The target is 4a-hydroxytetrahydrobiopterin dehydratase from Streptomycetaceae: MRDRPLDEDAVTQALTTLPGWSRTGDALTAEYRGDRARAVELYASIAALEDSADHHATVEITYNRVGFTLSTHDSGDRITWRDTDLAHRLGETCAAHGFTPRPPARGGTL

The starting binder is a nanobody, numbered sequentially rather than by an antibody scheme: QVQLVESGGGLVQVGGSLRLSCVVSGSISDLLAMGWYRQAPGKRREMVADIGRYGTASYAGSVKGRFTISRDNAKKTSYLQMNNVKPEDTGVYYCRLYSGDSYWGQGTQVTVSS

Predicted structure:
């Protein structure tokens, strides 16, 4: 039995410890902001982390903003333990590079 | 080699309490999540509870409010506290480790009697 999708209560509980992250449909999403000059080295650290975890986010980099969309494809694009665990580690990696989470935008966010 | 050893199973009266433990040993460093499954005779193995590295827990609907899962990361141990047990909680309880692959224990019998 592969990764089991988390129910709504578990996702809600996980989000209480993930500042800047929210549920968008069947995914976890966040946006971090920092120094544009450090965005490339941040992504290199993210890539290394994702490779070691054998799990990856969709990462969007726009100037000084780094956005994440995280779900588990082999569980039907649902949220699993791999997603909540990686979200914690992505947040730690962002912080180590001076990037901080932005609160989710009201009304227009996926 | 990775070994998962359950303990704490046995006979318990309806409405009573029991605590299961699962210790992970061997050369494994990434304990992503730990869980408990159960299987009654003639039925499929079903999820009971699991818990992620950072403490988020998930429960089957049939055990919510009665069972509590916890973990001690330093001891590589998960615990399942079973309170207010019912006859339908009878079965073999298996520890599961999520670590890239899944690993399973040998199981421990829980029997709820009236």
């Amino acid at each position: 039995m592969r990764d089991r999708p988390l129910d709504e209560d578990a996702v809600t509980q996980a989000l209480t410890t993930l500042p800047g992250w929210s549920r968008t449909g069947d995914a976890l999403t966040a946006e971090y902001r920092g120094d544009r000059a450090r965005a490339v080295e941040l992504y290199a650290s993210i890539a290394a982390l994702e490779d070691s975890a054998d799990h990856h986010a969709t990462v969007e980099i726009t100037y000084n903003r780094v956005g994440f969309t995280l779900s588990t494809h082999d569980s039907g694009d649902r949220i699993t333990w791999r997603d909540t665990d990686l979200a914690h580690r992505l947040g730690e990696t962002c912080a180590a590079h001076g990037f901080t989470p932005r609160p989710p935008a009201r009304g227009g966010t996926l | 080699q990775v070994q998962l050893v359950e303990s704490g199973g046995g006979l318990v009266q309806v409405g009573g309490s029991l605590r299961l433990s699962c210790v992970v040993s061997g050369s494994i460093s990434d304990l992503l999540a730990m869980g408990w499954y159960r299987q009654a005779p003639g039925k499929r193995r079903e999820m009971v509870a699991d818990i992620g590295r950072y403490g988020t827990a998930s429960y089957a609907g049939s055990v919510k409010g009665r069972f509590t899962i916890s973990r001690d990361n330093a001891k590589k141990t998960s615990y399942l506290q079973m309170n207010n047990v019912k006859p339908e909680d009878t079965g073999v309880y298996y520890c599961r480790l999520y670590s890239g692959d899944s690993y399973w224990g040998q199981g421990t019998q829980v029997t709820v009697s009236s």

The site joins the target's N-terminal stretch, including R4 and Q13, to a helix bearing W81, R82, D85, H88 and R89. It offers a large aromatic side chain amid charges of both signs. All structures and outcomes here are computed, and none has been tested experimentally. Each design mutates the reference, the best binder so far, which is initially the starting nanobody.

Problem: In CDR2, R53 forms a salt bridge with target D85 near the like-charged R89, and the A57 backbone hydrogen-bonds to target Q13. What do R53Y and A57T do?

Solution: Predicted affinity is far lower, and the binder has no reliable placement. Losing the salt bridge may matter, but this design cannot separate the mutations.

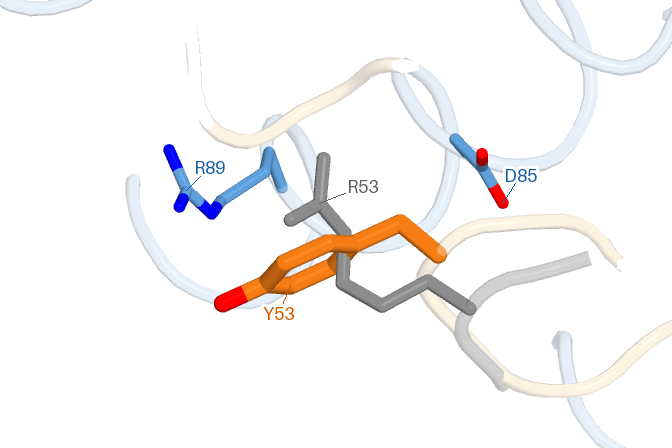
R53Y near target D85 and R89, with the old side chain gray, the new one orange and target residues blue. Each close-up shows one of several predicted models, with close polar atoms joined by dashes; only those that persist from model to model count as bonds in the text.

Problem: Binder D50 pairs with target R4 and hydrogen-bonds to W81, while binder Y54 rests against target D85 and H88. How do D50L and Y54N fare?

Solution: The design is predicted to bind far worse, with no dependable pose. Removing the charge, the aromatic ring or both could be responsible.

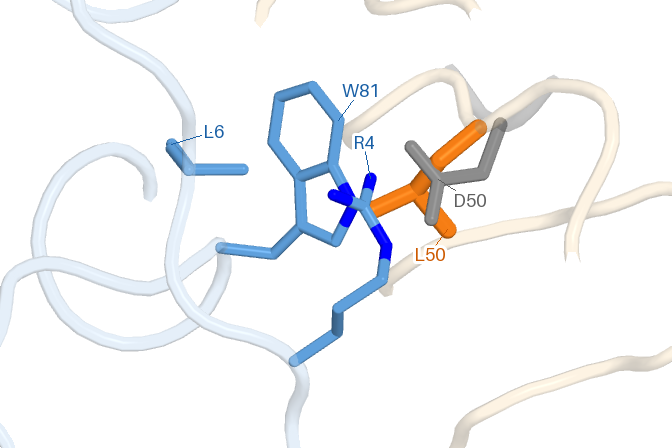
D50L, overlaid on the reference pose, with target R4 and W81.

Problem: Binder I51 only grazes target W81. What if I51M accompanies Y54A, which changes the residue lying against target D85 and H88?

Solution: Predicted affinity decreases sharply, and the placement is uncertain. Alanine probably cannot replace the ring's packing, though I51M may contribute.

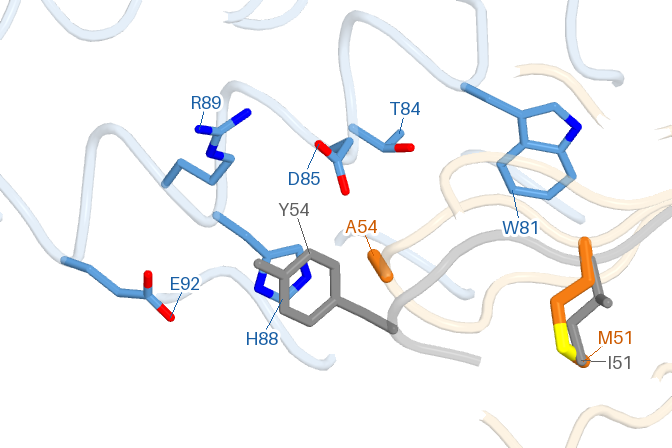
Y54A and I51M, overlaid on the reference pose, with target W81, D85 and H88.

Problem: Y98 in CDR3 makes no lasting target contact. What comes of Y98I with I51T, at the fringe of target W81?

Solution: The design is expected to be a stronger binder and becomes the reference. T51 still skims target W81, and I98 brushes target D3 and R82. Such light contacts do not explain the gain.

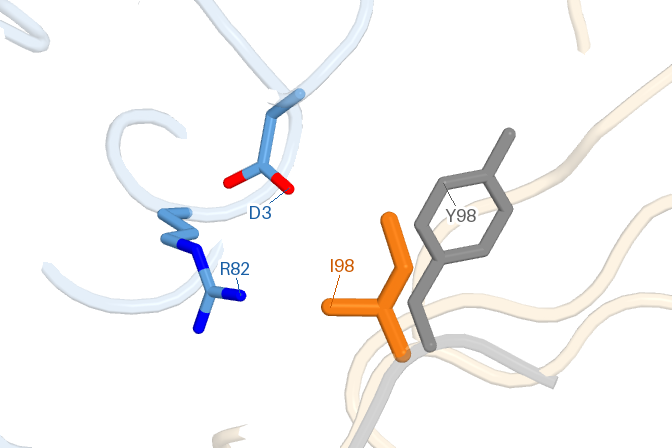
Y98I near target D3 and R82.

Problem: L31 in CDR1 has no steady partner on the target. What does L31Y do?

Solution: Predicted affinity is lower. Y31 finds no partner either. Binder R96 gains a hydrogen bond to the target's M1 backbone, while binder A57 loses its bond to Q13, suggesting an indirect effect.

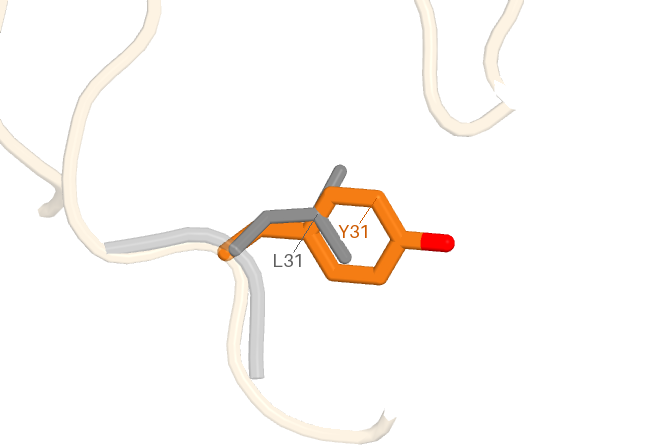
L31Y, with no target residue close enough to draw.

Problem: What does R53Y do alone, replacing the binder arginine paired with target D85?

Solution: The design is expected to be a much weaker binder and has no trustworthy pose. This mutation suffices, plausibly because tyrosine lacks the charge and its rigid ring fits poorly.

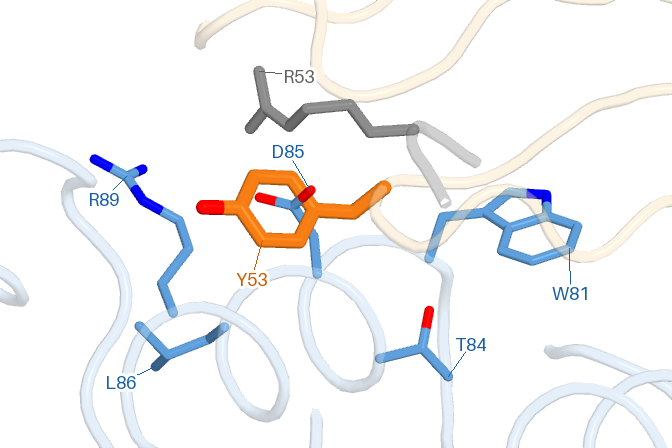
R53Y, overlaid on the reference pose, with target D85 and R89.

Problem: A33 in CDR1 sits against target W81. What happens when A33G joins L31Y, at a position without steady contact?

Solution: The modelled interface deteriorates greatly, and the pose shifts. G33 hardly reaches target W81, and Y31 only brushes target R89. Binder R53 and Y54 gain backbone hydrogen bonds to D85, but binder D50 loses its salt bridge and L32 leaves target R82 and D85. The alanine methyl may help seat the binder.

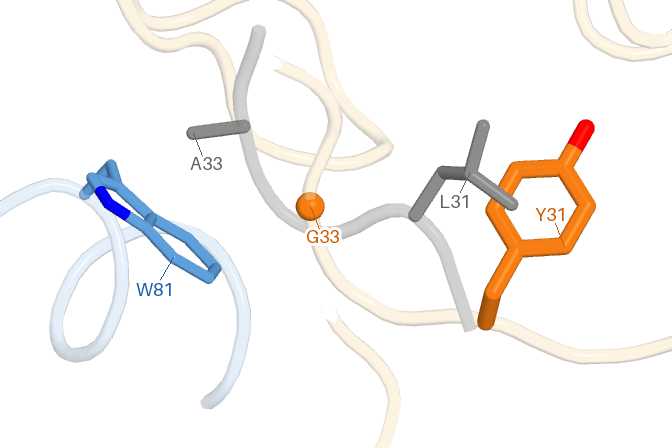
L31Y and A33G with target W81.

Problem: Binder A57 holds target Q13 through a backbone hydrogen bond. How does A57T fare alone?

Solution: Predicted affinity increases, and T57 enters the reference. The same bond persists, so the contacts offer no explanation; perhaps the branched side chain steadies the backbone.

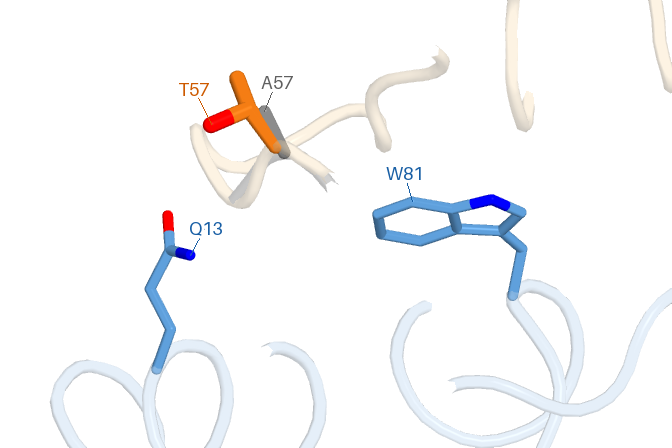
A57T near target Q13 and W81.

Problem: L32 in CDR1 lies against target W81, R82 and D85, and the G100 backbone in CDR3 hydrogen-bonds to R82. What follows from L32I and G100R?

Solution: The design is predicted to bind better, and both mutations are kept. I32 retains target W81 and D85. R100 keeps the backbone bond, hydrogen-bonds to the target's S52 backbone and lies along its D54. Binder I98 now presses on R82, and binder S99 adds a backbone bond to it. Arginine's reach toward an acidic patch may help, though neither mutation is isolated.

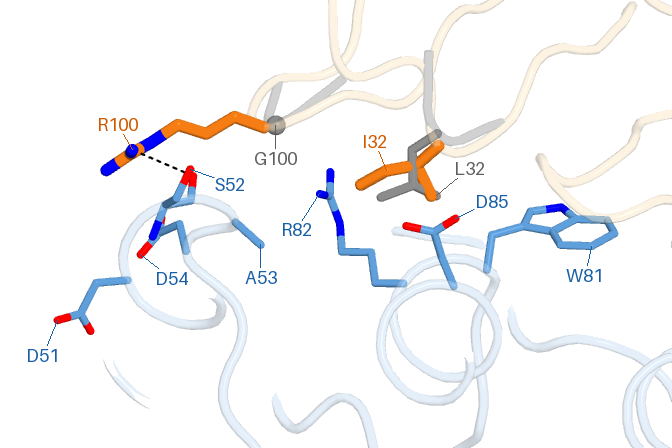
L32I and G100R with target S52, D54, W81, R82 and D85.

Problem: Binder I98 and S99 both contact target R82. What do I98L and S99I bring?

Solution: Predicted affinity falls steeply, with no credible placement. Altered side-chain branching may disturb the loop shape that meets R82.

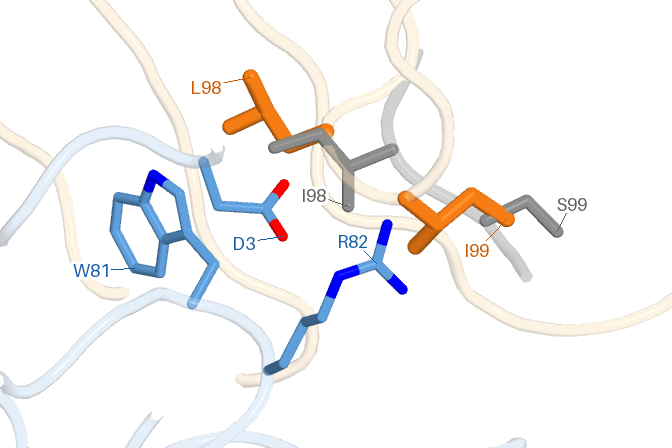
I98L and S99I, overlaid on the reference pose, with target D3, W81 and R82.

Problem: Binder G52 skims target W81, and binder S58 now only grazes R4, D7, A10 and W81. How do G52A and S58Y compare?

Solution: The design is predicted to bind worse. Yet A52 nestles against target W81, while Y58 hydrogen-bonds to target D7 and covers D9 and A10. Binder T56 loses its contact with A10, but the contacts do not clearly explain the decline.

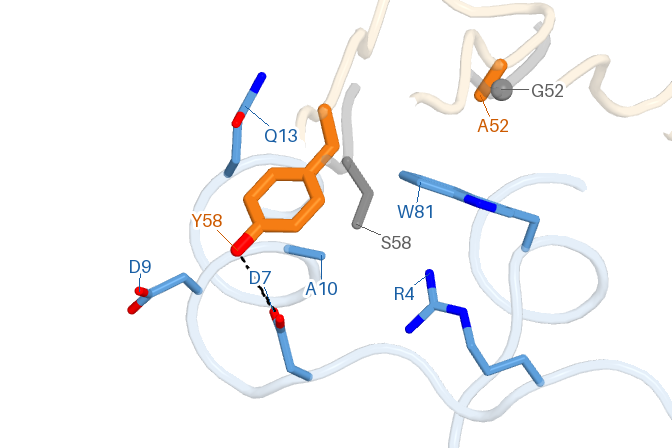
S58Y and G52A with target D7, D9, A10 and W81.

Problem: Binder T56 fits against target A10, Q13, A14 and W81, and R96 in CDR3 hydrogen-bonds to the target's M1 backbone. What about T56S with R96G?

Solution: Predicted affinity decreases. S56 hydrogen-bonds to the target's A14 backbone but gives up A10 and Q13, and G96 scarcely meets M1. Either loss could matter.

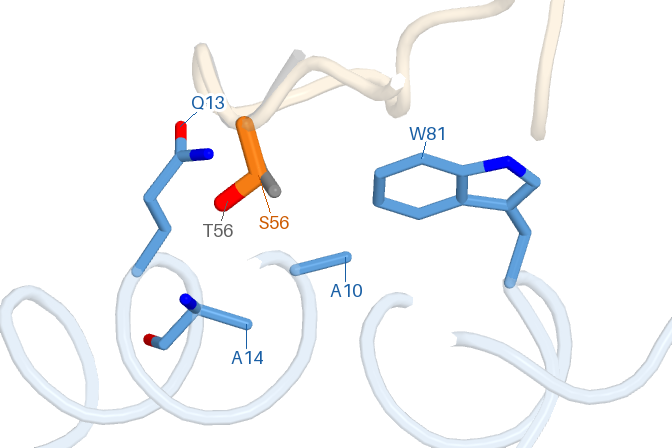
T56S among target A10, Q13, A14 and W81.

Problem: Binder D50 engages target R4 and W81, and its neighbour T51 brushes W81. What do D50T and T51P do?

Solution: A far weaker binder is expected, with an unresolved pose. Threonine cannot form the salt bridge, and proline may distort the strand.

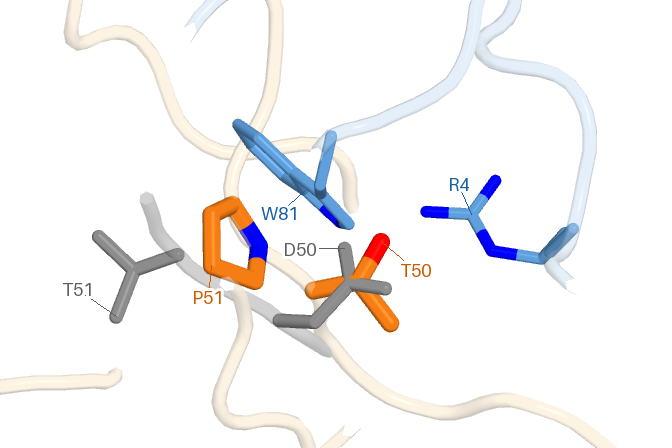
D50T and T51P, overlaid on the reference pose, with target R4 and W81.

Problem: What happens when R96K replaces the binder arginine bonded to the target's M1 backbone?

Solution: Predicted affinity is about the same, and the reference keeps R96. K96 makes no lasting contact, suggesting that this bond contributes little.

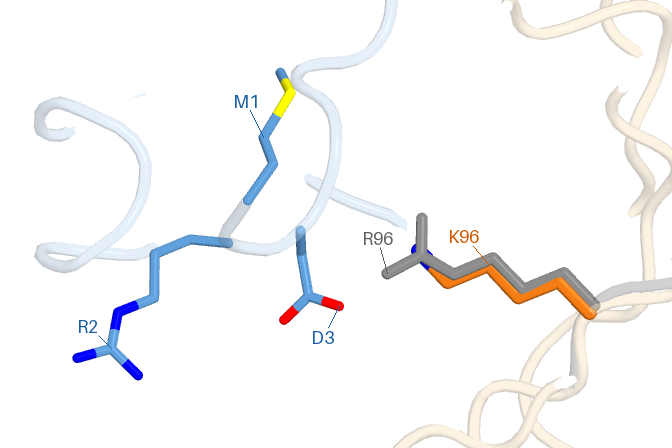
R96K near target M1, R2 and D3.

Problem: Binder G52 and G55 lightly touch target W81 and Q13, respectively. How do G52A and G55P fare?

Solution: The design is predicted to bind much worse and cannot be placed reliably. The CDR2 turn may need backbone angles that glycine allows and proline forbids.

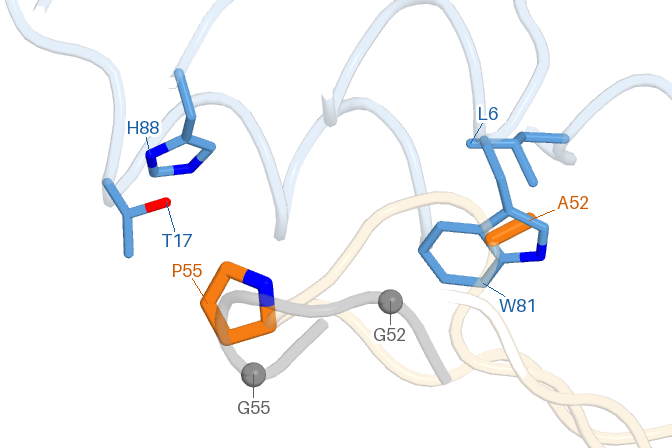
G52A and G55P, overlaid on the reference pose, with target T17, W81 and H88.

Problem: Binder Y54 leans on target D85 and H88. What is the effect of Y54S?

Solution: The modelled interface deteriorates. S54 touches and hydrogen-bonds to H88 but loses D85, so the ring's broad surface seems worth more than the new bond.

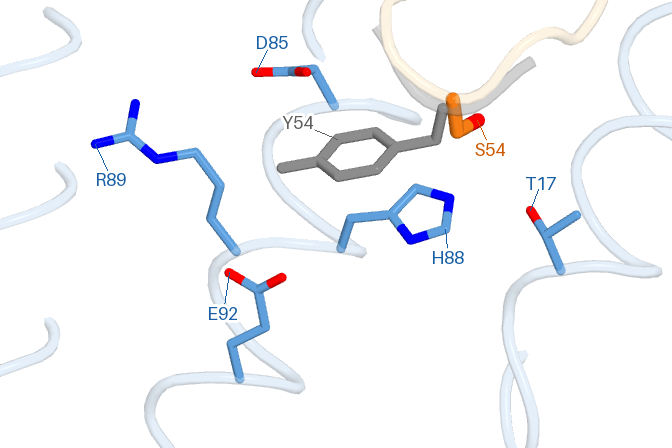
Y54S near target D85 and H88.

Problem: What does R53L do at the binder position salt-bridged to target D85?

Solution: Predicted affinity is lower. L53 only grazes target D85 and R89, and binder D30 loses a salt bridge with R89. Leucine still permits a pose where tyrosine does not, suggesting that both charge and shape matter.

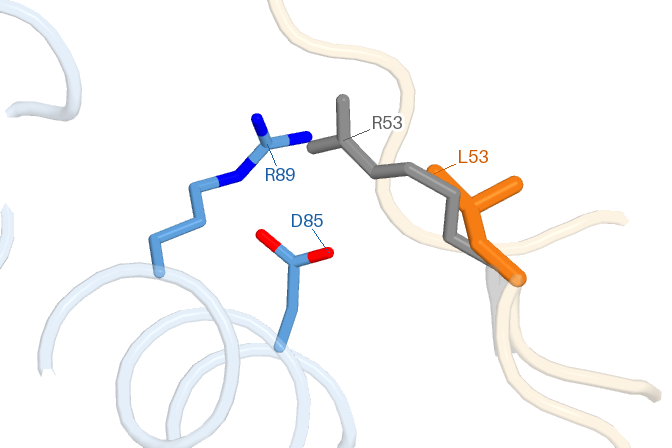
R53L near target D85 and R89.

Problem: Binder A33 meets target W81, and binder Y54 meets D85 and H88. What comes of A33L with Y54F?

Solution: Predicted affinity is much lower, and no convincing pose emerges. Phenylalanine preserves the ring, so leucine crowding W81 seems the likelier cause, though this is untested.

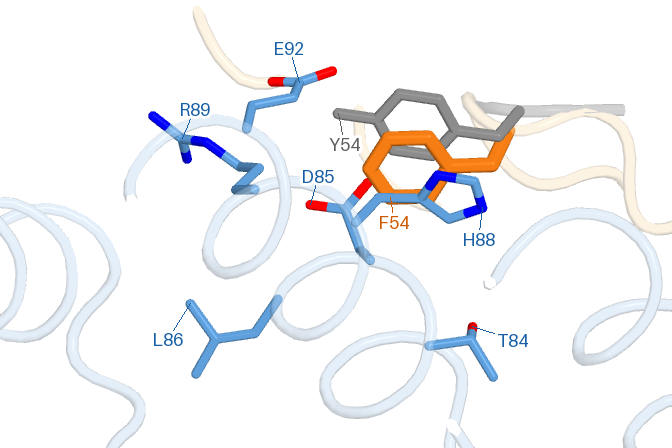
Y54F, overlaid on the reference pose, with target D85, H88 and R89.

Problem: Binder D50 bonds to both target R4 and W81. What does D50M do alone?

Solution: The design is predicted to bind far worse, its placement unclear. Methionine cannot reproduce the carboxylate's interactions, a likely cause shared with the leucine and threonine variants.

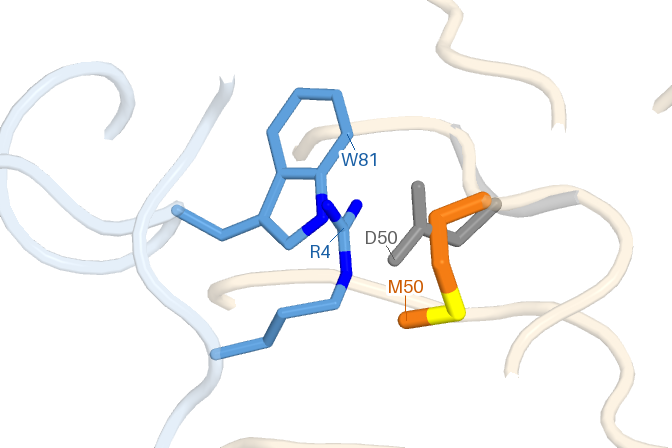
D50M, overlaid on the reference pose, with target R4 and W81.

The best design carries L32I, I51T, A57T, Y98I and G100R, and is predicted to bind far better than the start, with a confidently modelled interface: QVQLVESGGGLVQVGGSLRLSCVVSGSISDLIAMGWYRQAPGKRREMVADTGRYGTTSYAGSVKGRFTISRDNAKKTSYLQMNNVKPEDTGVYYCRLISRDSYWGQGTQVTVSS

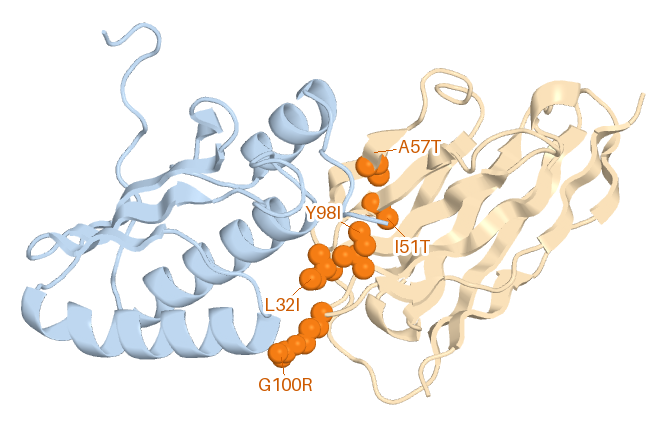
The final complex, with the target pale blue, the binder pale orange and side chains that differ from the start as orange spheres.

The predictions favor a binder that surrounds target W81 and matches the nearby charges. The clearest preferences are in CDR2: aspartate at 50 for target R4 and W81, arginine at 53 for target D85, tyrosine at 54 against target D85 and H88, and threonine at 57 beside target Q13. With less certainty, since they rest on paired mutations, the predictions favor compact packing around W81 from binder I32, A33 and T56, and a CDR3 whose I98, S99 and R100 hold target R82 while the arginine reaches target S52 and D54. Binder position 96 accepts lysine as well as arginine.

They disfavor uncharged replacements at binder positions 50 and 53, a small residue at 54 and tyrosine at 31. Designs that resize A33, put proline in CDR2 or enlarge G52 and S58 together also have lower predicted affinity, even when new contacts appear.